# Minibinder variants against a Streptomyces core-binding domain protein

The target was a core-binding (CB) domain-containing protein from Streptomyces.

Target sequence: MKATINGLAPHTSAEEGRLTLVDRYYFAWQEYRTQHGDEPTGQKLSAYLADKGLHSRSGKPVSPSTLRRYFLSFRLYTIWAEHRESSSTPALDAIAHDCAAHGITAQYNKPLTIHNISEHADDFERRWQATTQHHADPQRPHVDG

Starting binder sequence: RITYIRFRGRPVDLSYFDESNILRIAIVRATKDELAVRVIHRNKNGKLMKASLRYILKPDGEWRAINVFTLPYLPQ

In silico complex, binder last:
Amino acid sequence: MKATINGLAPHTSAEEGRLTLVDRYYFAWQEYRTQHGDEPTGQKLSAYLADKGLHSRSGKPVSPSTLRRYFLSFRLYTIWAEHRESSSTPALDAIAHDCAAHGITAQYNKPLTIHNISEHADDFERRWQATTQHHADPQRPHVDG
Amino acid sequence: RITYIRFRGRPVDLSYFDESNILRIAIVRATKDELAVRVIHRNKNGKLMKASLRYILKPDGEWRAINVFTLPYLPQ
């Protein structure tokens, strides 16, 4: 049936296994930062996504508050991915140190811990691999085939 | 001015950046068919940024960028 209710309708299993809707929000967030030189607000990212035709799973524009809930994980993934590019087994304590250096904190301005980071590790590795798979191996047709 | 670098005899496209704003380029990971590059650059607001790019080698021999992300550059 569905993977989530907060994005576009689920695609086939091949497309679903490549990139999720949240992964596409992340790429838009990064694209915005590259183009504009600053992180978007939730309102600006919502508008940016709507301009690109990327909507929630219900077909409505993605709400700014929904997007803001992802921003911490997007910042964390960016640091994680940087370490992942240098090592297949990123050191979580080094990632935590870099998060602190960049002012990336958990709720109530508390430092991100190794435990906090480790809770994301499977999803981050999935995103990293899915990004590679999506661009590297088009041998399966876009259509279920 | 640097629009491309060469790695193992093949160009690596850096056109994601305004070439005049690239300050430093480093290769941080390389395998036979994957490449990770780090670029120190200035963004539109003049701030120093560290960008991380990941490339794959396509069958036709072209390095194709598959991910670009940036963070503020924090000198040691």

All structures and binding effects here were computed rather than measured, and they may be mistaken.

Candidate 1. Relative to the starting design, L71R was predicted to bind far worse. Leu71, on the binder's sixth strand, had rested against the target's Thr78, Ile79 and His102, and with arginine the complex could not be placed reliably. This largely nonpolar patch probably could not accommodate a long, charged side chain. The start remained the running best.

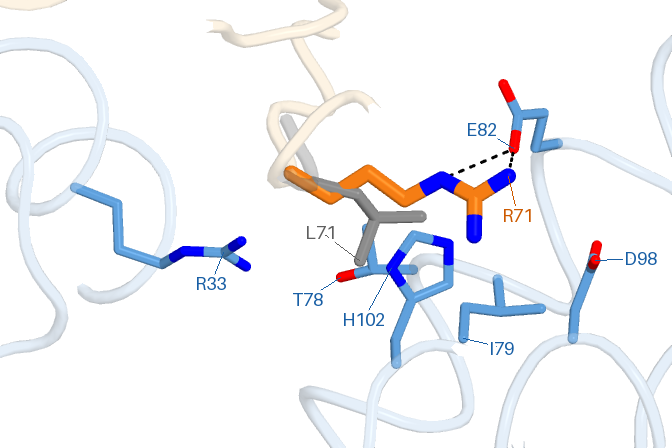
L71R, with the old side chain in gray, the new one in orange, and target residues including Thr78, Ile79 and His102 in blue. Only one of the repeated predictions is pictured each time, with dashes for its possible hydrogen bonds; some don't hold up in repeat predictions, and the text doesn't count them.

Candidate 2. The S52T variant showed greatly improved predicted binding. On the binder's fifth strand, Ser52 had only grazed the target's Glu82, while threonine lightly met both Glu82 and Glu85. Binder Asn67 also gained contact with target Thr131. These small changes hardly explained so large a gain, although a beta-branched residue may have steadied the strand. S52T was carried forward.

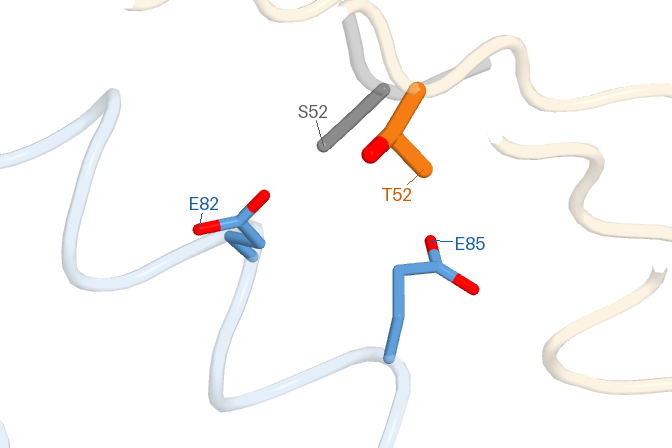
S52T beside the target's Glu82 and Glu85.

Candidate 3. R29Y in the binder sharply weakened modelled binding. Arg29, on the third strand, had lain against the target's Glu85 and Trp128 and formed a salt bridge with the glutamate. Tyrosine still touched Glu85 but could not pair with its charge, a likely reason for the drop. Several other contacts went too, including binder Phe69 against target Tyr77. Arg29 was kept.

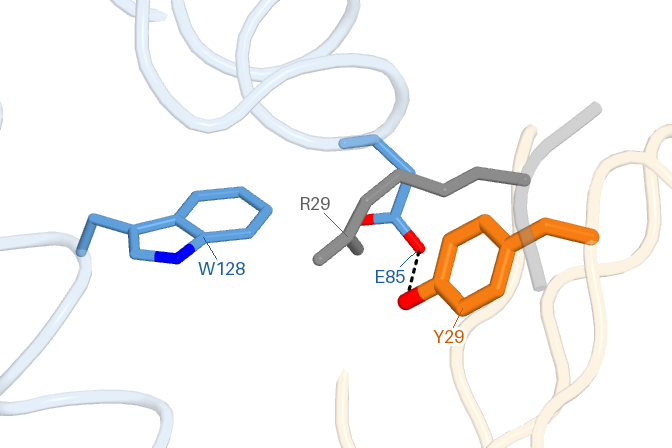
R29Y with the target's Glu85 and Trp128.

Candidate 4. In the Y16L variant, predicted recognition of the target was better. Both side chains at this binder loop position leaned on the target's Thr34, and binder Thr70 now formed a hydrogen bond to that same residue. The smaller leucine may have preserved the packing while letting Thr70 settle into place. Y16L joined S52T in the running best.

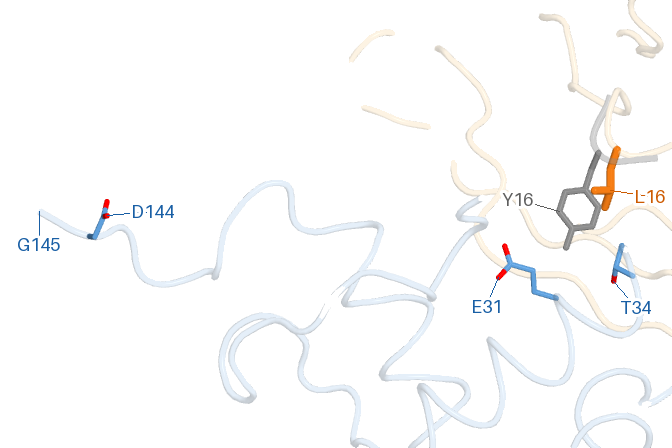
Y16L near the target's Glu31, Thr34, Asp144 and Gly145.

Candidate 5. With N45T and A65L made together, binding was expected to be compromised. Binder loop residue Asn45 had hydrogen-bonded to the target's Asp38 and His36 backbone, whereas threonine merely brushed His36. Position 65, on the binder's sixth strand, had no lasting target contact before or after. The lost bonds were the likelier cause, though neither edit was tried alone. Both were dropped.

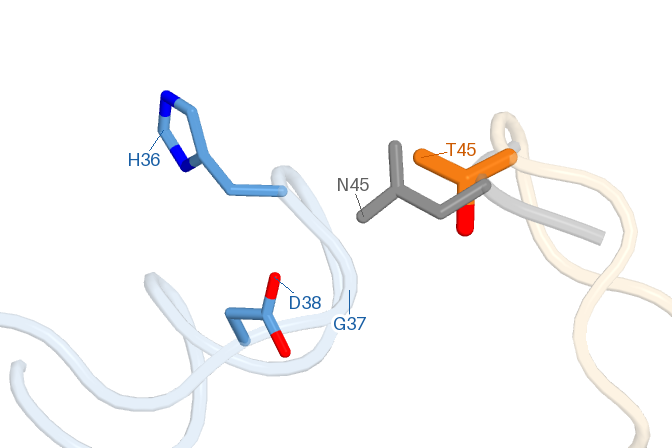
N45T beside the target's His36, Gly37 and Asp38.

Candidate 6. Relative to the running best, R54L was predicted to bind much worse. Arg54, on the binder's fifth strand, had lain across the target's Glu85 and Trp128, with a salt bridge to Glu85 and a hydrogen bond to Thr132. Leucine retained the packing but neither polar interaction, and the binder shifted. Nonpolar contact alone seemed insufficient here, and Arg54 stayed.

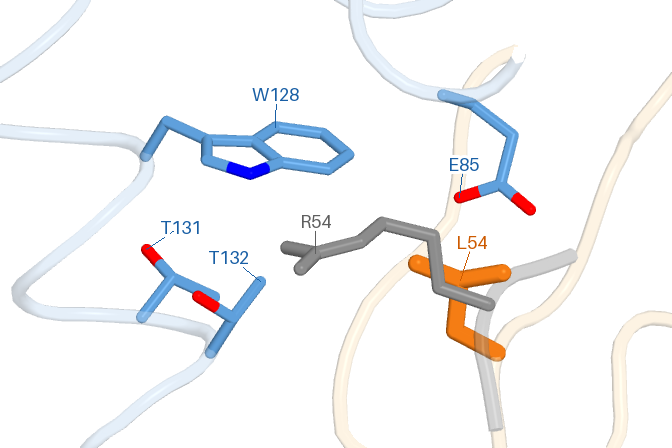
R54L among the target's Glu85, Trp128, Thr131 and Thr132.

Candidate 7. The R38K variant showed essentially unchanged predicted binding. Arg38, on the binder's fourth strand, had formed a salt bridge with the target's Glu82, which lysine only just reached. Either that bridge contributed little or a nearby positive charge was enough. The edit was not adopted.

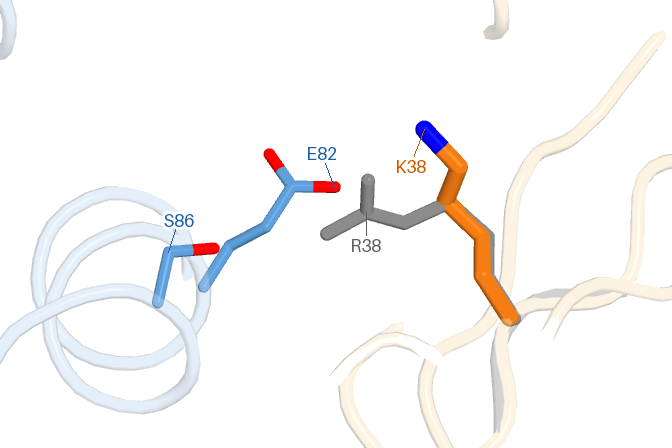
R38K near the target's Glu82 and Ser86.

Candidate 8. N43A and A65F in the binder together strengthened modelled binding. On the fourth strand, Asn43 had touched the target's Gly37 and hydrogen-bonded to its backbone; alanine sat against His36 instead. Binder Lys44 gained packing and a backbone-to-backbone hydrogen bond with target Gln35, and binder His41 met target Thr34. On the sixth strand, Phe65 made glancing contact with target His135, while binder Ile56 eased away from it. A small residue at 43 may have let the backbones approach, but the credit could not be assigned to either edit. Both were carried forward.

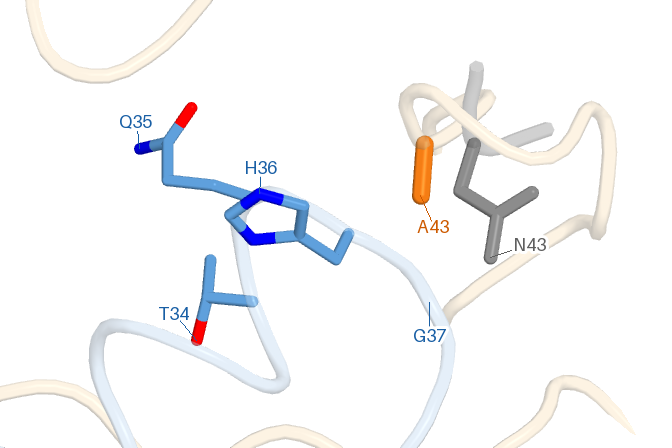
N43A alongside the target's Thr34, Gln35, His36 and Gly37.

Candidate 9. In the I56H variant, predicted recognition of the target was about the same. By now Ile56, on the binder's fifth strand, only skimmed the target's His135 and Ala136, and histidine made no consistent contact. Binder Ile66 also lost its backbone hydrogen bond to target His135, suggesting that this edge of the interface was tolerant. Ile56 was retained.

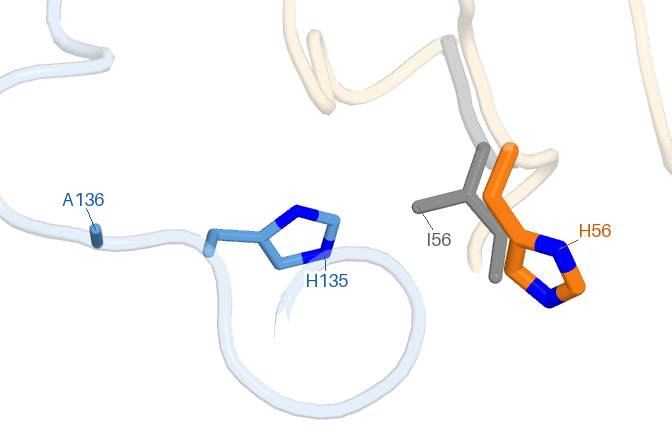
I56H with the target's His135 and Ala136.

Candidate 10. With L71D and L74V, binding was expected to be severely compromised. Aspartate at binder position 71 gave up the contacts with the target's Thr78, Ile79 and His102 and put a negative charge near Glu82. In the following binder loop, valine lost the hold that Leu74 had on target Ala101 and His102. The binder moved, and its Arg29 salt bridge broke. Repulsion and lost packing probably both contributed, and neither edit was kept.

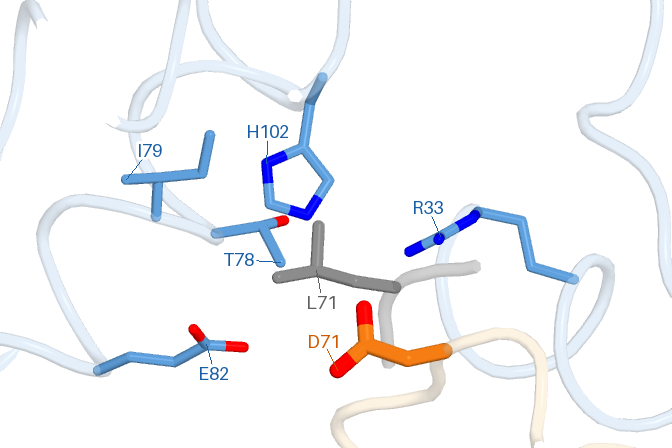
L71D among the target's Arg33, Thr78, Ile79, Glu82 and His102.

Candidate 11. Relative to the running best, L71Q was predicted to bind worse. Glutamine left the target's Thr78, Ile79 and His102 patch and only brushed Glu82, which lost its salt bridge to binder Lys50. Since even a neutral polar residue fell short, position 71 appeared to need hydrophobic packing as well as an absence of charge. Leu71 stayed.

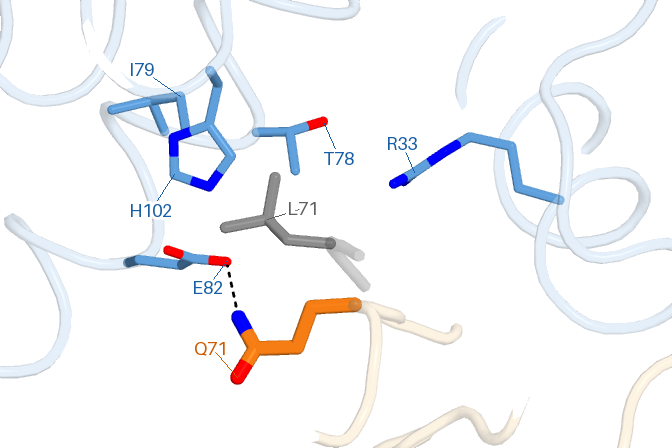
L71Q with the target's Thr78, Ile79, Glu82 and His102.

Candidate 12. The K47Y variant showed reduced predicted binding. Lys47, on the binder's fifth strand, had formed a salt bridge with the target's Asp38, and tyrosine found no stable partner. Binder Asn45 traded a hydrogen bond to the target's His36 backbone for one to that of Gly37, which apparently did not make up for the lost charge pair. Lys47 was kept.

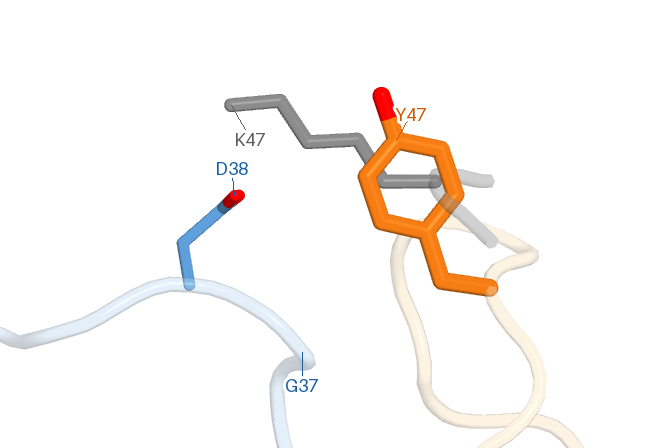
K47Y beside the target's Gly37 and Asp38.

Candidate 13. A43R and F69D in the binder greatly weakened modelled binding. Arg43 reached the target's Gly37 and formed a salt bridge with Asp38, but the backbone bond between binder Lys44 and target Gln35 disappeared. On the sixth strand, Phe69 had rested on target Ala81 and Trp128; aspartate instead hydrogen-bonded to Tyr26. The binder shifted, and either edit could have been responsible. Both were discarded.

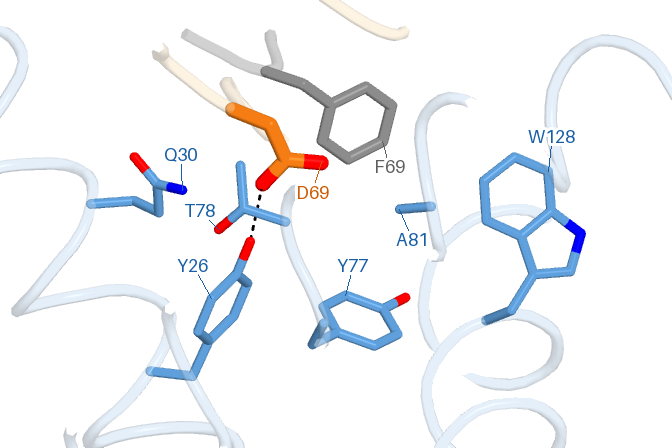
F69D among target residues including Tyr26, Ala81 and Trp128.

Candidate 14. In the variant with A43R alone, predicted recognition of the target was far poorer. Arginine hydrogen-bonded to the backbone of the target's Thr34 and Gln35, but binder His41 and Lys44 lost their respective contacts with those residues. Its bulk probably disrupted the close fit that alanine allowed. This edit sufficed for a large loss, leaving the separate cost of F69D unknown. Ala43 stayed.

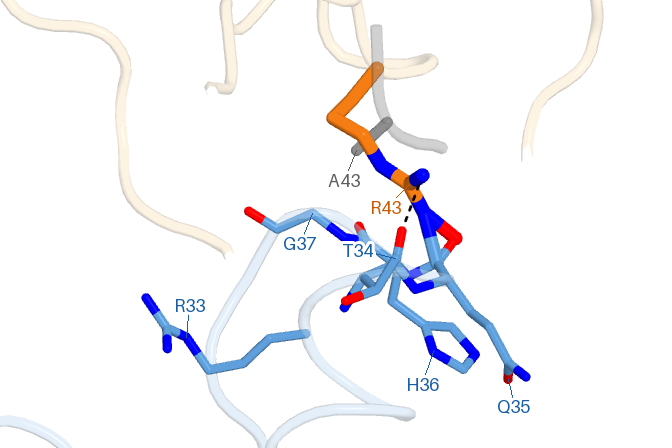
A43R along the target's Arg33 to Gly37.

Candidate 15. With T52Y and L74A, binding was expected to suffer. Binder Tyr52 gained packing and a hydrogen bond with the target's Glu82, which threonine had only grazed, while Ala74 lost touch with target Ala101 and His102. The binder also moved. As in candidate 10, shortening Leu74 accompanied a loss, but its effect was not isolated. Neither edit was kept.

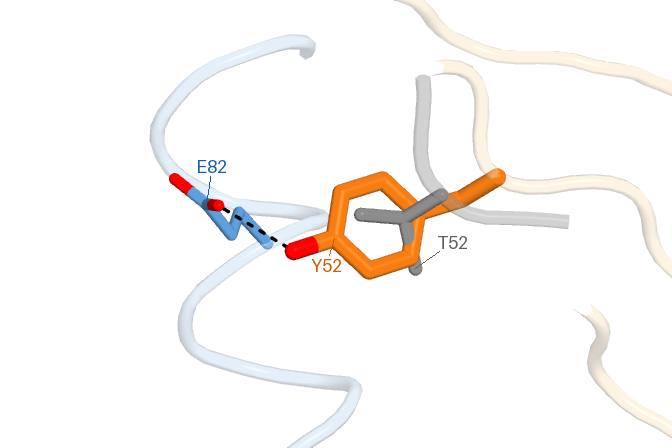
T52Y beside the target's Glu82.

Candidate 16. Relative to the running best, V68I was predicted to bind about the same. On the binder's sixth strand, both side chains made only light contact with the target's Gln30 and Thr34, so the extra carbon seemed to add little. Binder Phe69 picked up contacts with target Glu82 and Glu85 without evident benefit. Val68 was retained.

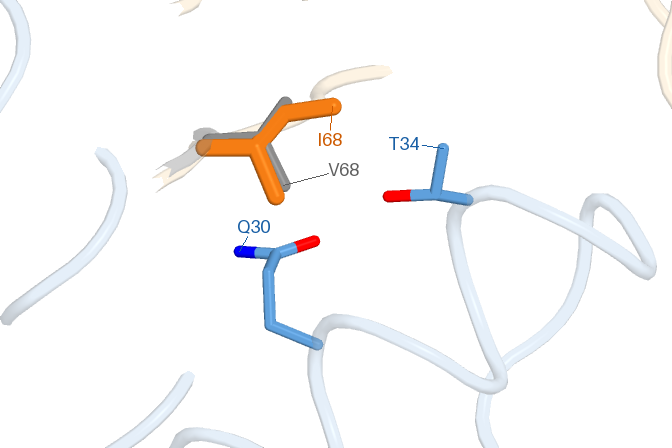
V68I near the target's Gln30 and Thr34.

Candidate 17. The variant with R29Y and T70S showed reduced predicted binding. The binder shifted, and its Tyr29 met the target's His134 in place of the arginine's salt bridge to Glu85. Ser70, on the sixth strand, preserved threonine's contacts with target Gln30 and Thr34 and added a backbone hydrogen bond to Arg33. Together with candidate 3, this pointed to R29Y as the likelier cause. Both edits were dropped.

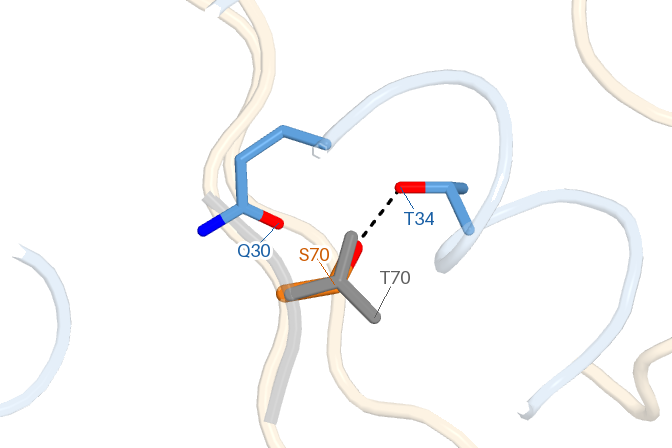
T70S with the target's Gln30 and Thr34, the old binder superimposed on the new pose.

Candidate 18. N45Y and R54F in the binder sharply weakened modelled binding. Tyr45 lost all of the asparagine's contacts with the target's His36, Gly37 and Asp38. Phe54 still touched target Glu85 but lost Trp128 and the hydrogen bond to Thr132, and the binder changed position. Both rings displaced polar interactions that probably mattered, although their effects could not be separated. Neither was adopted.

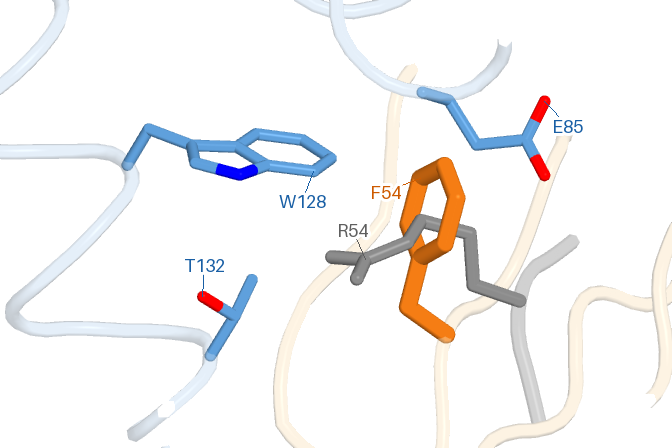
R54F with the target's Glu85, Trp128 and Thr132.

The best design overall was candidate 8, which carried Y16L, N43A, S52T and A65F. It was predicted to bind far better than the start, and its interface was modelled with confidence.

Final binder sequence: RITYIRFRGRPVDLSLFDESNILRIAIVRATKDELAVRVIHRAKNGKLMKATLRYILKPDGEWRFINVFTLPYLPQ

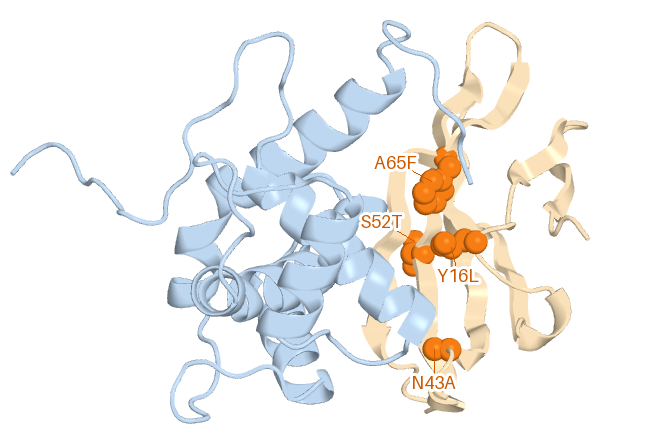
The final complex, with the target in pale blue, the binder in pale orange and the side chains changed by Y16L, N43A, S52T and A65F as orange spheres.

The predictions favored a binder that met the target's acidic residues with positive charges: Arg29 and Arg54 near Glu85, and Lys47 at Asp38. They also favored hydrophobic cover for the target's Thr78, Ile79, Ala101 and His102, supplied by binder Leu71 and, on less direct evidence, Leu74. Binder Phe69 against target Ala81 and Trp128, and the hydrogen bonds of binder Asn45, looked worth keeping, though both were changed only in paired edits.

Elsewhere in the binder, the predictions preferred threonine to serine at 52, leucine to tyrosine at 16, and a small alanine at 43 together with phenylalanine at 65. Positions 38, 56 and 68 tolerated the one replacement tried at each. The changes to avoid were polar or charged residues at 71, a bulky arginine at 43, and aromatic or aliphatic replacements for the charges at 29, 47 and 54.